# Shaping a nanobody against ribosomal protein S8

The starting design is a nanobody that rests its three CDR loops and one framework face against archaeal 30S ribosomal protein S8. All structures and outcomes here are computed predictions, untested by experiment.

Target sequence: MLHDPLADAISAVRNAEKAGKRECTIGKNSKMIREVLARMQETGYIEKFEVADTARGGKIKVLLSGKINDCKVIVPRYFVKKDEYEQWEKQFLPASGVGILLVSTSKGLASHRDVRGKLGGALVAYVY

Starting nanobody: EVQLVESGGGLVQAGGSLRLSCVASGIIDGLELMAWYRQPPGNERDWVATIYGDNTYYADSVKGRFTVSRDNAKNTLYLQMNSLEPEDTATYYCWDVMDDIWGQGTLVTVSS

Here is the predicted structure of the unmutated complex.
Amino acid sequence: MLHDPLADAISAVRNAEKAGKRECTIGKNSKMIREVLARMQETGYIEKFEVADTARGGKIKVLLSGKINDCKVIVPRYFVKKDEYEQWEKQFLPASGVGILLVSTSKGLASHRDVRGKLGGALVAYVY
Amino acid sequence: EVQLVESGGGLVQAGGSLRLSCVASGIIDGLELMAWYRQPPGNERDWVATIYGDNTYYADSVKGRFTVSRDNAKNTLYLQMNSLEPEDTATYYCWDVMDDIWGQGTLVTVSS
């Protein structure tokens, strides 16, 4: 089984949401995980997150809002051109205007909605 | 903070080989989840290869010719490129996925 730490973190969020939990804890505090959670928070998919126990890398506590239907990493992390987001939306998201693709761009991790027509990047994950 | 520096690029004749290196500093968990991308002149970047633990994954265009590997003791990711073709001409970038850090790239030119 693939033990991708980003996949593990996103799966922890998805699993806690499906179980109806109010929160979950992610044991790995990496910049990519924080960036994914930040984009989810900004778009309303989670309520908030915070880093604790920073002395030895930290843990992340995520407060859930019940708004996530699904979230997963995208593997392989294909690079998407700035004008090619529509085909990837159709592949991973359930309907036009629903959900987001998270993309690592030269300006950081972004929702595809904020960068279409402007920047390409490596596809990281989806959430809807 | 993590920094990535690629090296090993250069001019090579078609059919030749090169080995690229990506040296990381500040990696908390080593080079656990890393990838290579390439950007041909005038085009966007394309995914080339990914390594996670002992698992490796390749784009169809390089499968069988390129091998990604790493040396955790040296914090170095490698891309061995064999049977190079002119279409492999690009700037090659490494990406530390968990830290979301890209290197600055190393240029590979394959002449016919």
């Amino acid at each position: 089984m693939l033990h991708d730490p980003l996949a593990d973190a996103i799966s922890a969020v998805r699993n806690a949401e499906k179980a109806g939990k109010r929160e979950c804890t992610i044991g790995k505090n990496s910049k990519m995980i924080r960036e994914v959670l930040a984009r989810m928070q900004e778009t309303g998919y989670i309520e908030k997150f915070e880093v604790a126990d920073t002395a030895r890398g930290g843990k992340i506590k995520v407060l859930l809002s019940g708004k996530i239907n699904d979230c997963k990493v995208i593997v392989p992390r294909y690079f998407v051109k700035k004008d090619e987001y529509e085909q990837w939306e159709k592949q991973f998201l359930p309907a036009s205007g629903v959900g987001i693709l998270l993309v690592s761009t030269s300006k950081g991790l972004a929702s595809h909605r904020d960068v279409r027509g402007k920047l390409g990047g490596a596809l990281v994950a989806y959430v809807y | 903070e993590v920094q990535l520096v690629e090296s090993g690029g250069g001019l090579v004749q078609a059919g030749g080989s090169l080995r690229l290196s990506c040296v990381a500093s500040g990696i908390i968990d080593g080079l656990e989840l890393m990838a290579w991308y390439r950007q041909p002149p005038g085009n966007e970047r394309d995914w080339v290869a990914t390594i996670y633990g002992d698992n490796t994954y390749y784009a169809d265009s390089v499968k069988g010719r390129f091998t990604v590997s790493r040396d955790n003791a040296k914090n170095t990711l490698y891309l061995q490129m064999n049977s190079l073709e002119p279409e492999d001409t690009a700037t090659y970038y490494c990406w530390d996925v968990m830290d979301d850090i890209w290197g600055q790239g190393t240029l590979v030119t394959v002449s016919s």

Numbering is sequential along each chain, with no antibody scheme. The binder's CDR1 and CDR2 lie near the target's N-terminus, CDR3 reaches the helix around target Met32, and the framework covers the target loop holding Arg77 and Phe79. Each step makes one swap in the working design, the best so far.

## CDR2 at the target's N-terminus

Problem: Can we change binder tyrosine 52 to asparagine without losing binding?

Solution: No, predicted binding drops sharply. Tyr52 rests against the target's His3, Asp4 and Pro5. The smaller, polar asparagine yields no reliable pose, so its contacts cannot be read.

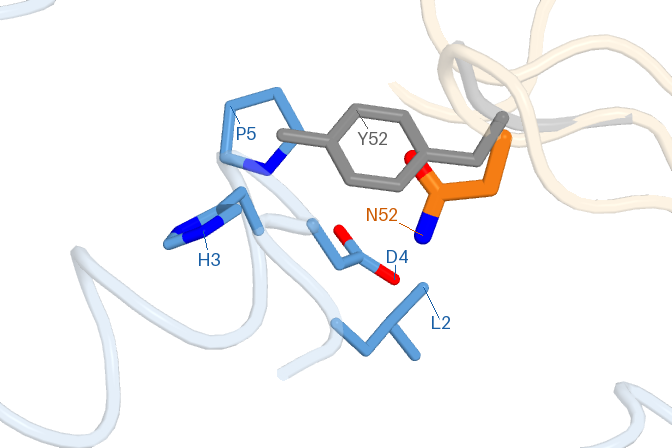
Tyrosine 52 to asparagine, overlaid on the earlier pose near target Leu2 to Pro5, with the old side chain gray, the new one orange and target residues blue. Here and below, any dashes link polar atoms that lie close in one sampled model; some don't hold up in repeat predictions, and the text doesn't count them.

Problem: Does changing tyrosine 52 to phenylalanine leave less affinity than the working design has?

Solution: Yes, far less is predicted. The ring survives, yet the binder's placement is again uncertain. The missing hydroxyl may matter here.

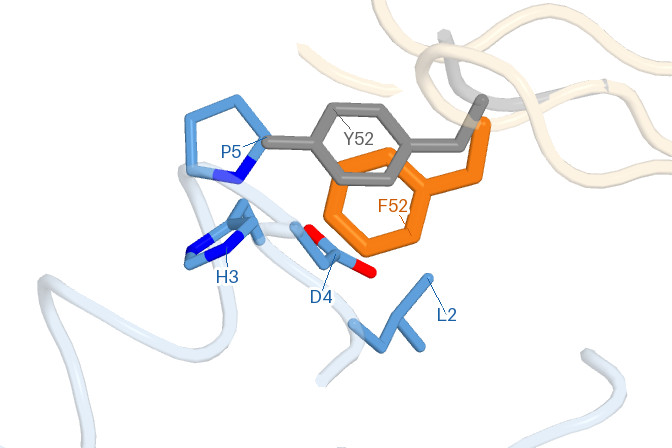
Tyrosine 52 to phenylalanine, overlaid on the earlier pose near target Leu2 to Pro5.

Problem: Is there any benefit from changing tyrosine 52 to serine?

Solution: Yes, a large predicted benefit. Serine gives up the ring's packing and only grazes target Leu2 and Asp4. A compact hydroxyl side chain may let the loop settle more easily, though size alone cannot explain why asparagine fares so poorly. Ser52 joins the working design.

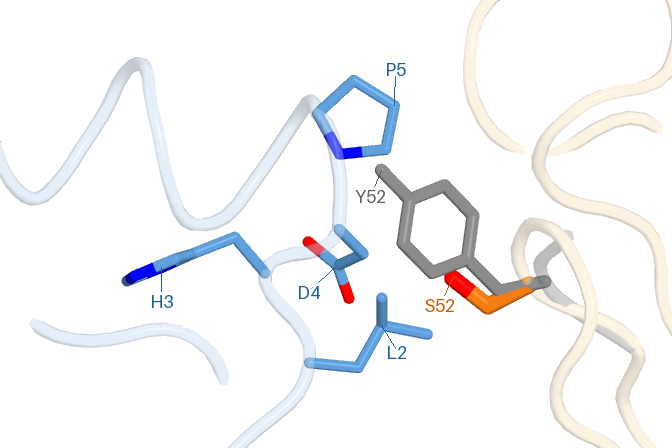
Tyrosine 52 to serine, with target Leu2 to Pro5.

## CDR3 and CDR1 around the middle of the site

Problem: Should we expect a boost from changing aspartate 99 to asparagine in CDR3?

Solution: No, expect a decline. Asp99 brushes target Lys31, while neutral asparagine has no lasting contact. Binder Glu32 also loses its packing on target Pro5 and its salt bridge to Lys28, and binder Met98 leaves Lys28. The negative charge may help position the loops beside these lysines.

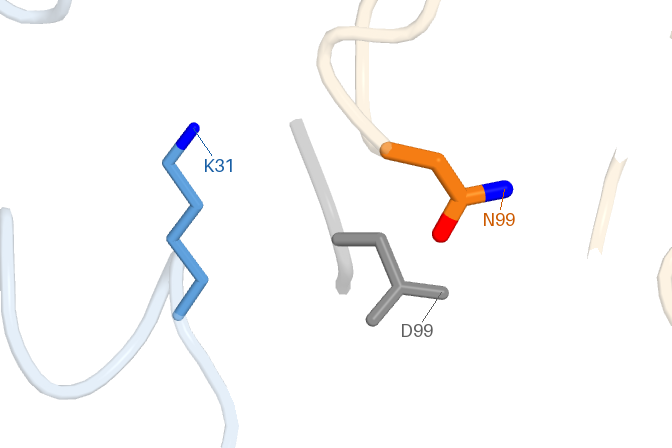
Aspartate 99 to asparagine, with target Lys31.

Problem: What does changing leucine 33 to histidine in CDR1 do to binding?

Solution: It greatly weakens predicted binding. Histidine keeps leucine's packing on target Asp4 and adds a hydrogen bond to the His3 backbone. Other contacts appear, including a salt bridge from binder Asp29 to target Lys28, but Glu32 and Met98 suffer the same losses as in the previous step. Those losses may outweigh the gains.

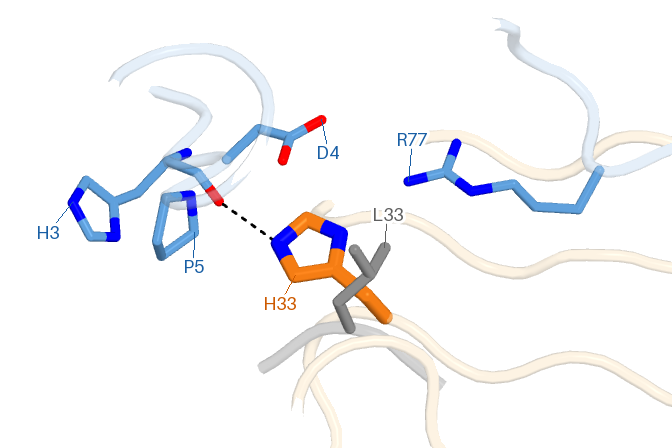
Leucine 33 to histidine, with target His3, Asp4, Pro5 and Arg77.

Problem: Does changing aspartate 29 to glycine in CDR1 help or hurt?

Solution: It hurts badly in the prediction. Asp29 only skims target Asn29 and Ser30, but with glycine that contact fades and the binder sits differently. Aspartate may support the loop's shape or offer useful charge near target Lys28.

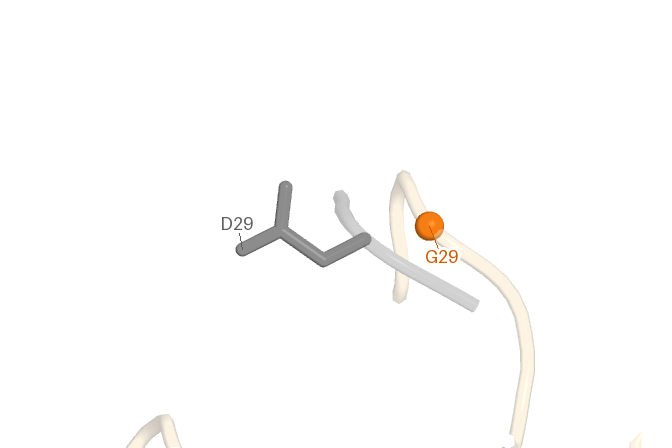
Aspartate 29 to glycine, with the old binder overlaid on the new pose and no target residue near enough to draw.

## Beside target His3 and the Met32 helix

Problem: Can we change asparagine 55 to aspartate in CDR2 without losing binding?

Solution: Yes, predicted binding improves. Asn55 just reaches target Leu2, whereas aspartate forms a hydrogen bond to His3. A carboxylate is a good acceptor for histidine, which plausibly explains the gain. Asp55 joins Ser52 in the working design.

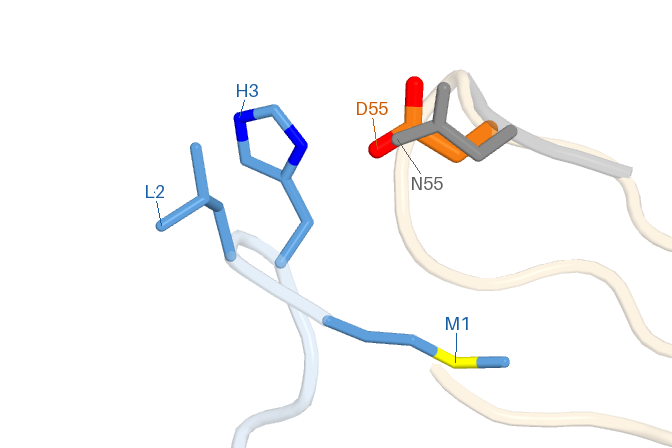
Asparagine 55 to aspartate, with target Met1, Leu2 and His3.

Problem: Does changing isoleucine 101 to leucine in CDR3 leave less affinity?

Solution: No, predicted affinity is about the same. Isoleucine grazes target Lys31 and leucine makes no consistent contact, so little seems at stake between these similar side chains. Ile101 stays.

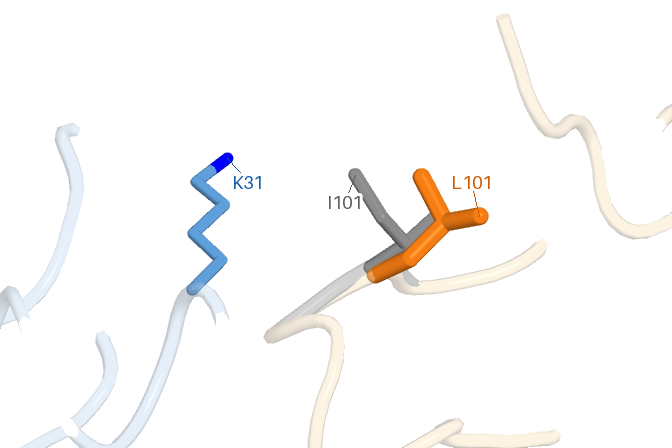
Isoleucine 101 to leucine, with target Lys31.

Problem: Is there any benefit from changing aspartate 100 to valine in CDR3?

Solution: None; it is a large predicted liability. Asp100 lies against target Met32 and Glu35 and hydrogen-bonds to Ser104. Valine removes the like charge near Glu35, but its side chain cannot make that bond, and no dependable pose emerges.

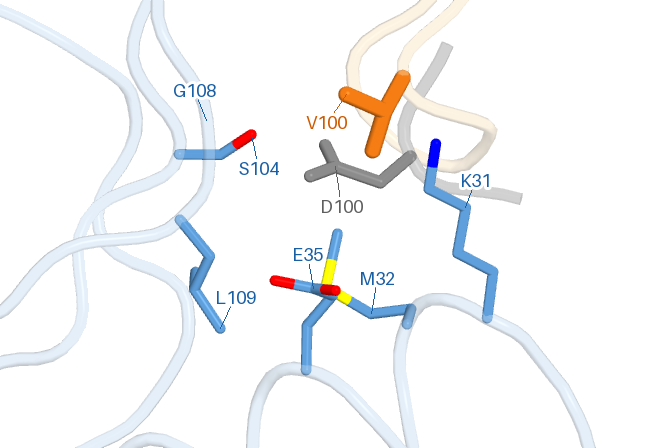
Aspartate 100 to valine, with target Lys31, Met32, Glu35 and Ser104.

## CDR2 and CDR1 as neighbours

Problem: With Asp55 present, should we expect a boost from changing serine 52 to tyrosine?

Solution: No, expect a steep decline. In this background Ser52 hydrogen-bonds to the backbone of target His3. Tyrosine does too, and it packs on His3, Asp4 and Pro5, while binder Tyr37 gains contact with target Ala122. However, Asp55 loses its bond to His3, perhaps because the ring crowds this corner.

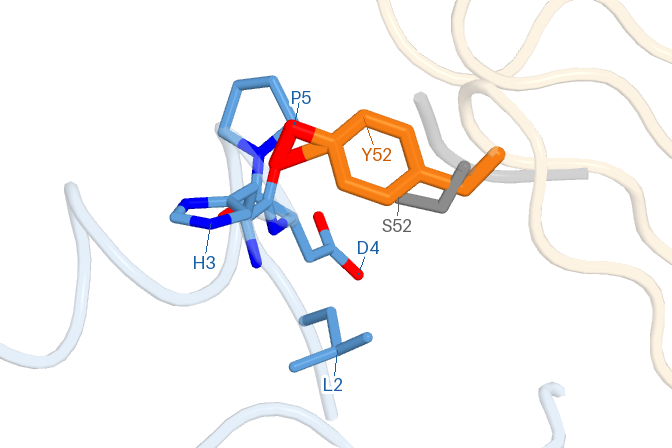
Serine 52 to tyrosine, with target Leu2 to Pro5.

Problem: What does changing aspartate 29 to histidine do to binding?

Solution: It weakens predicted binding severely. Histidine presses on target Ser30, where aspartate only skims Lys28 to Ser30. Farther off, Asp55 loses its bond to His3, and Asp100 no longer sits so near Glu35's charge. Both histidine and glycine remove a negative charge, which may be their shared cost.

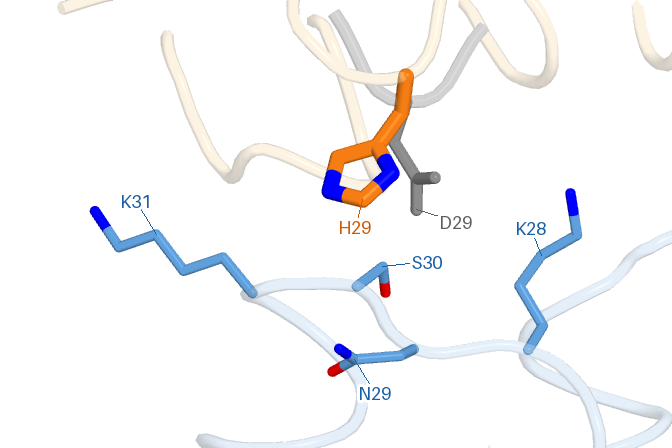
Aspartate 29 to histidine, with target Lys28 to Lys31.

Problem: Does changing glycine 53 to alanine in CDR2 help or hurt?

Solution: It is predicted to hurt greatly. Glycine's light touch on target His3 disappears and the binder adopts another pose. The loop may need a backbone shape or close approach that an added methyl group prevents.

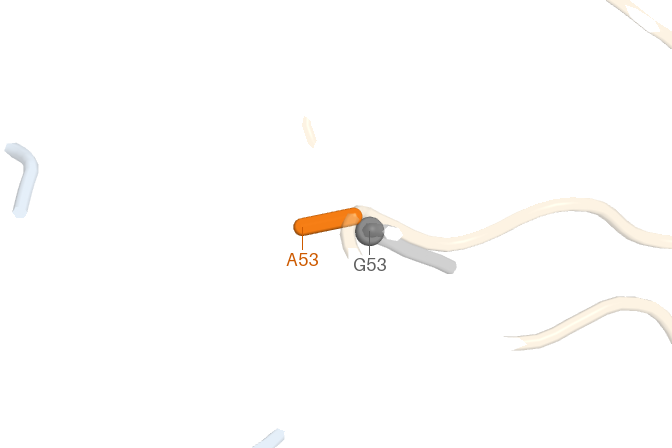
Glycine 53 to alanine, with the old binder overlaid on the new pose and no target residue near enough to draw.

Problem: Can we change leucine 33 to valine without losing binding?

Solution: No, predicted binding drops. Leucine lightly touches target Asp4, Pro5, Leu6 and Arg77. Valine packs on Arg77 alone, and binder Met98 loses its backbone hydrogen bond to target Ser30. Since histidine also disturbs Met98, leucine's shape may help seat CDR3.

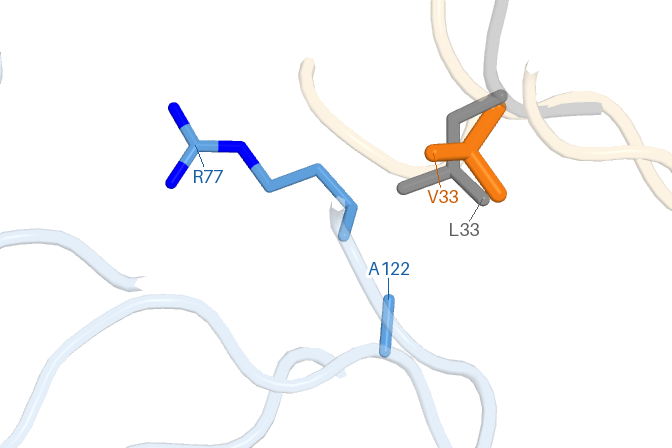
Leucine 33 to valine, with the old binder overlaid on the new pose near target Arg77 and Ala122.

## CDR3 across the helix and strands

Problem: Does changing aspartate 100 to arginine leave less affinity?

Solution: Yes, far less is predicted. A positive charge might seem suited to target Glu35, but the variant has no trustworthy pose. Arginine is probably too long to reproduce aspartate's fit against target Met32 and Ser104.

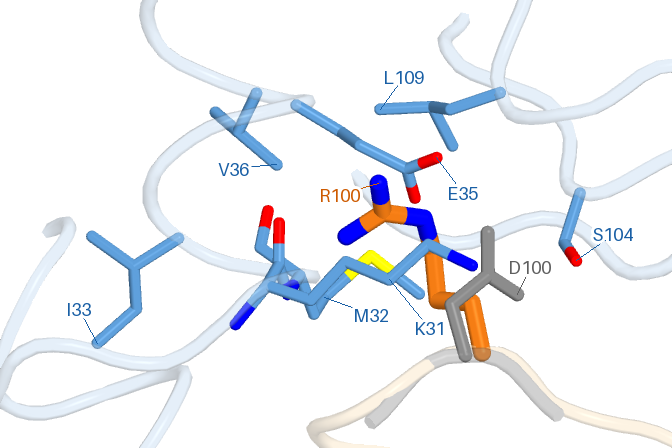
Aspartate 100 to arginine, overlaid on the earlier pose near target Met32, Glu35 and Ser104.

Problem: Is there any benefit from changing tryptophan 95 to leucine in CDR3?

Solution: None; the predicted loss is large. Trp95 spans target Arg77, Ser104, Ala122 and Val124. With leucine the placement becomes uncertain, presumably because a smaller hydrophobic group cannot cover that surface.

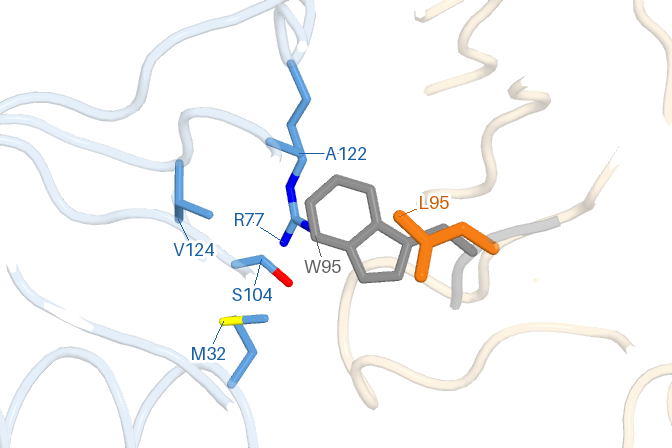
Tryptophan 95 to leucine, with target Arg77, Ser104, Ala122 and Val124.

Problem: Should we expect a boost from changing aspartate 100 to threonine?

Solution: No, expect a sharp decline. Threonine can form hydrogen bonds, yet it gives no reliable pose. Together with valine and arginine, it suggests that the carboxylate's fit at target Ser104 matters more than any repulsion from Glu35.

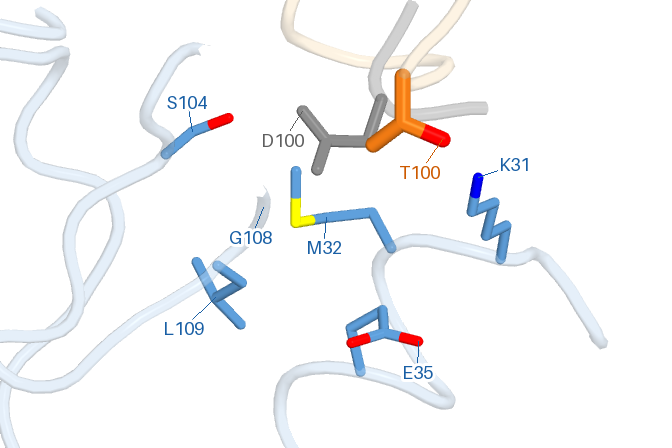
Aspartate 100 to threonine, with target Met32, Glu35 and Ser104.

Problem: What does changing isoleucine 101 to tryptophan do to binding?

Solution: It weakens predicted binding. Tryptophan still only grazes target Lys31, while Asp55 loses its bond to His3 and Asp100 sits less close to Glu35's charge. Because leucine is tolerated, the extra bulk may be nudging the binder.

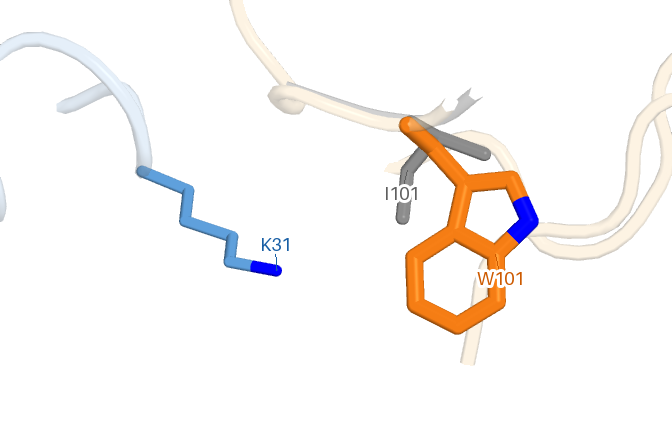
Isoleucine 101 to tryptophan, with target Lys31.

## What this target wants

The best design carries tyrosine 52 to serine and asparagine 55 to aspartate. It is predicted to bind far better than the start, with a confidently modelled interface.

Final nanobody: EVQLVESGGGLVQAGGSLRLSCVASGIIDGLELMAWYRQPPGNERDWVATISGDDTYYADSVKGRFTVSRDNAKNTLYLQMNSLEPEDTATYYCWDVMDDIWGQGTLVTVSS

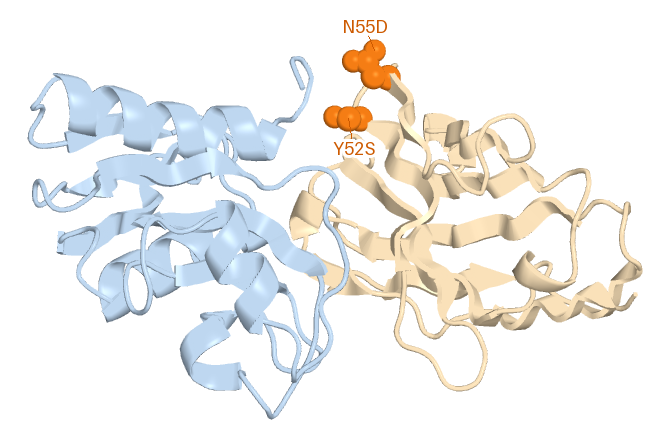
The final complex, with the target pale blue, the binder pale orange and the side chains that differ from the start as orange spheres.

At the target's N-terminus, the predictions favor a compact, polar CDR2, with Ser52 bonding to the His3 backbone, Asp55 bonding to His3, and glycine at 53. In CDR3 they favor Trp95's broad ring over the target's strands and Asp100's carboxylate at Ser104. Binder Asp29, Leu33 and Asp99 are preferred despite their light contacts, while position 101 accepts isoleucine or leucine.

Other modelled anchors go untested by swaps. Binder Met98 packs on target Pro5, Leu6 and Ile33 and makes backbone bonds along Ser30 to Met32, and binder Glu32 pairs with target Lys28. Framework Tyr37, Arg45, Trp47 and Trp102 cover the target's Pro76 to Phe79 loop.

The predictions argue against rings or asparagine at 52, extra bulk at 53 or 101, a smaller side chain at 95, and removing the negative charge at 29, 99 or 100. They also warn against gaining a local contact at the cost of those that Glu32, Asp55 or Met98 already make.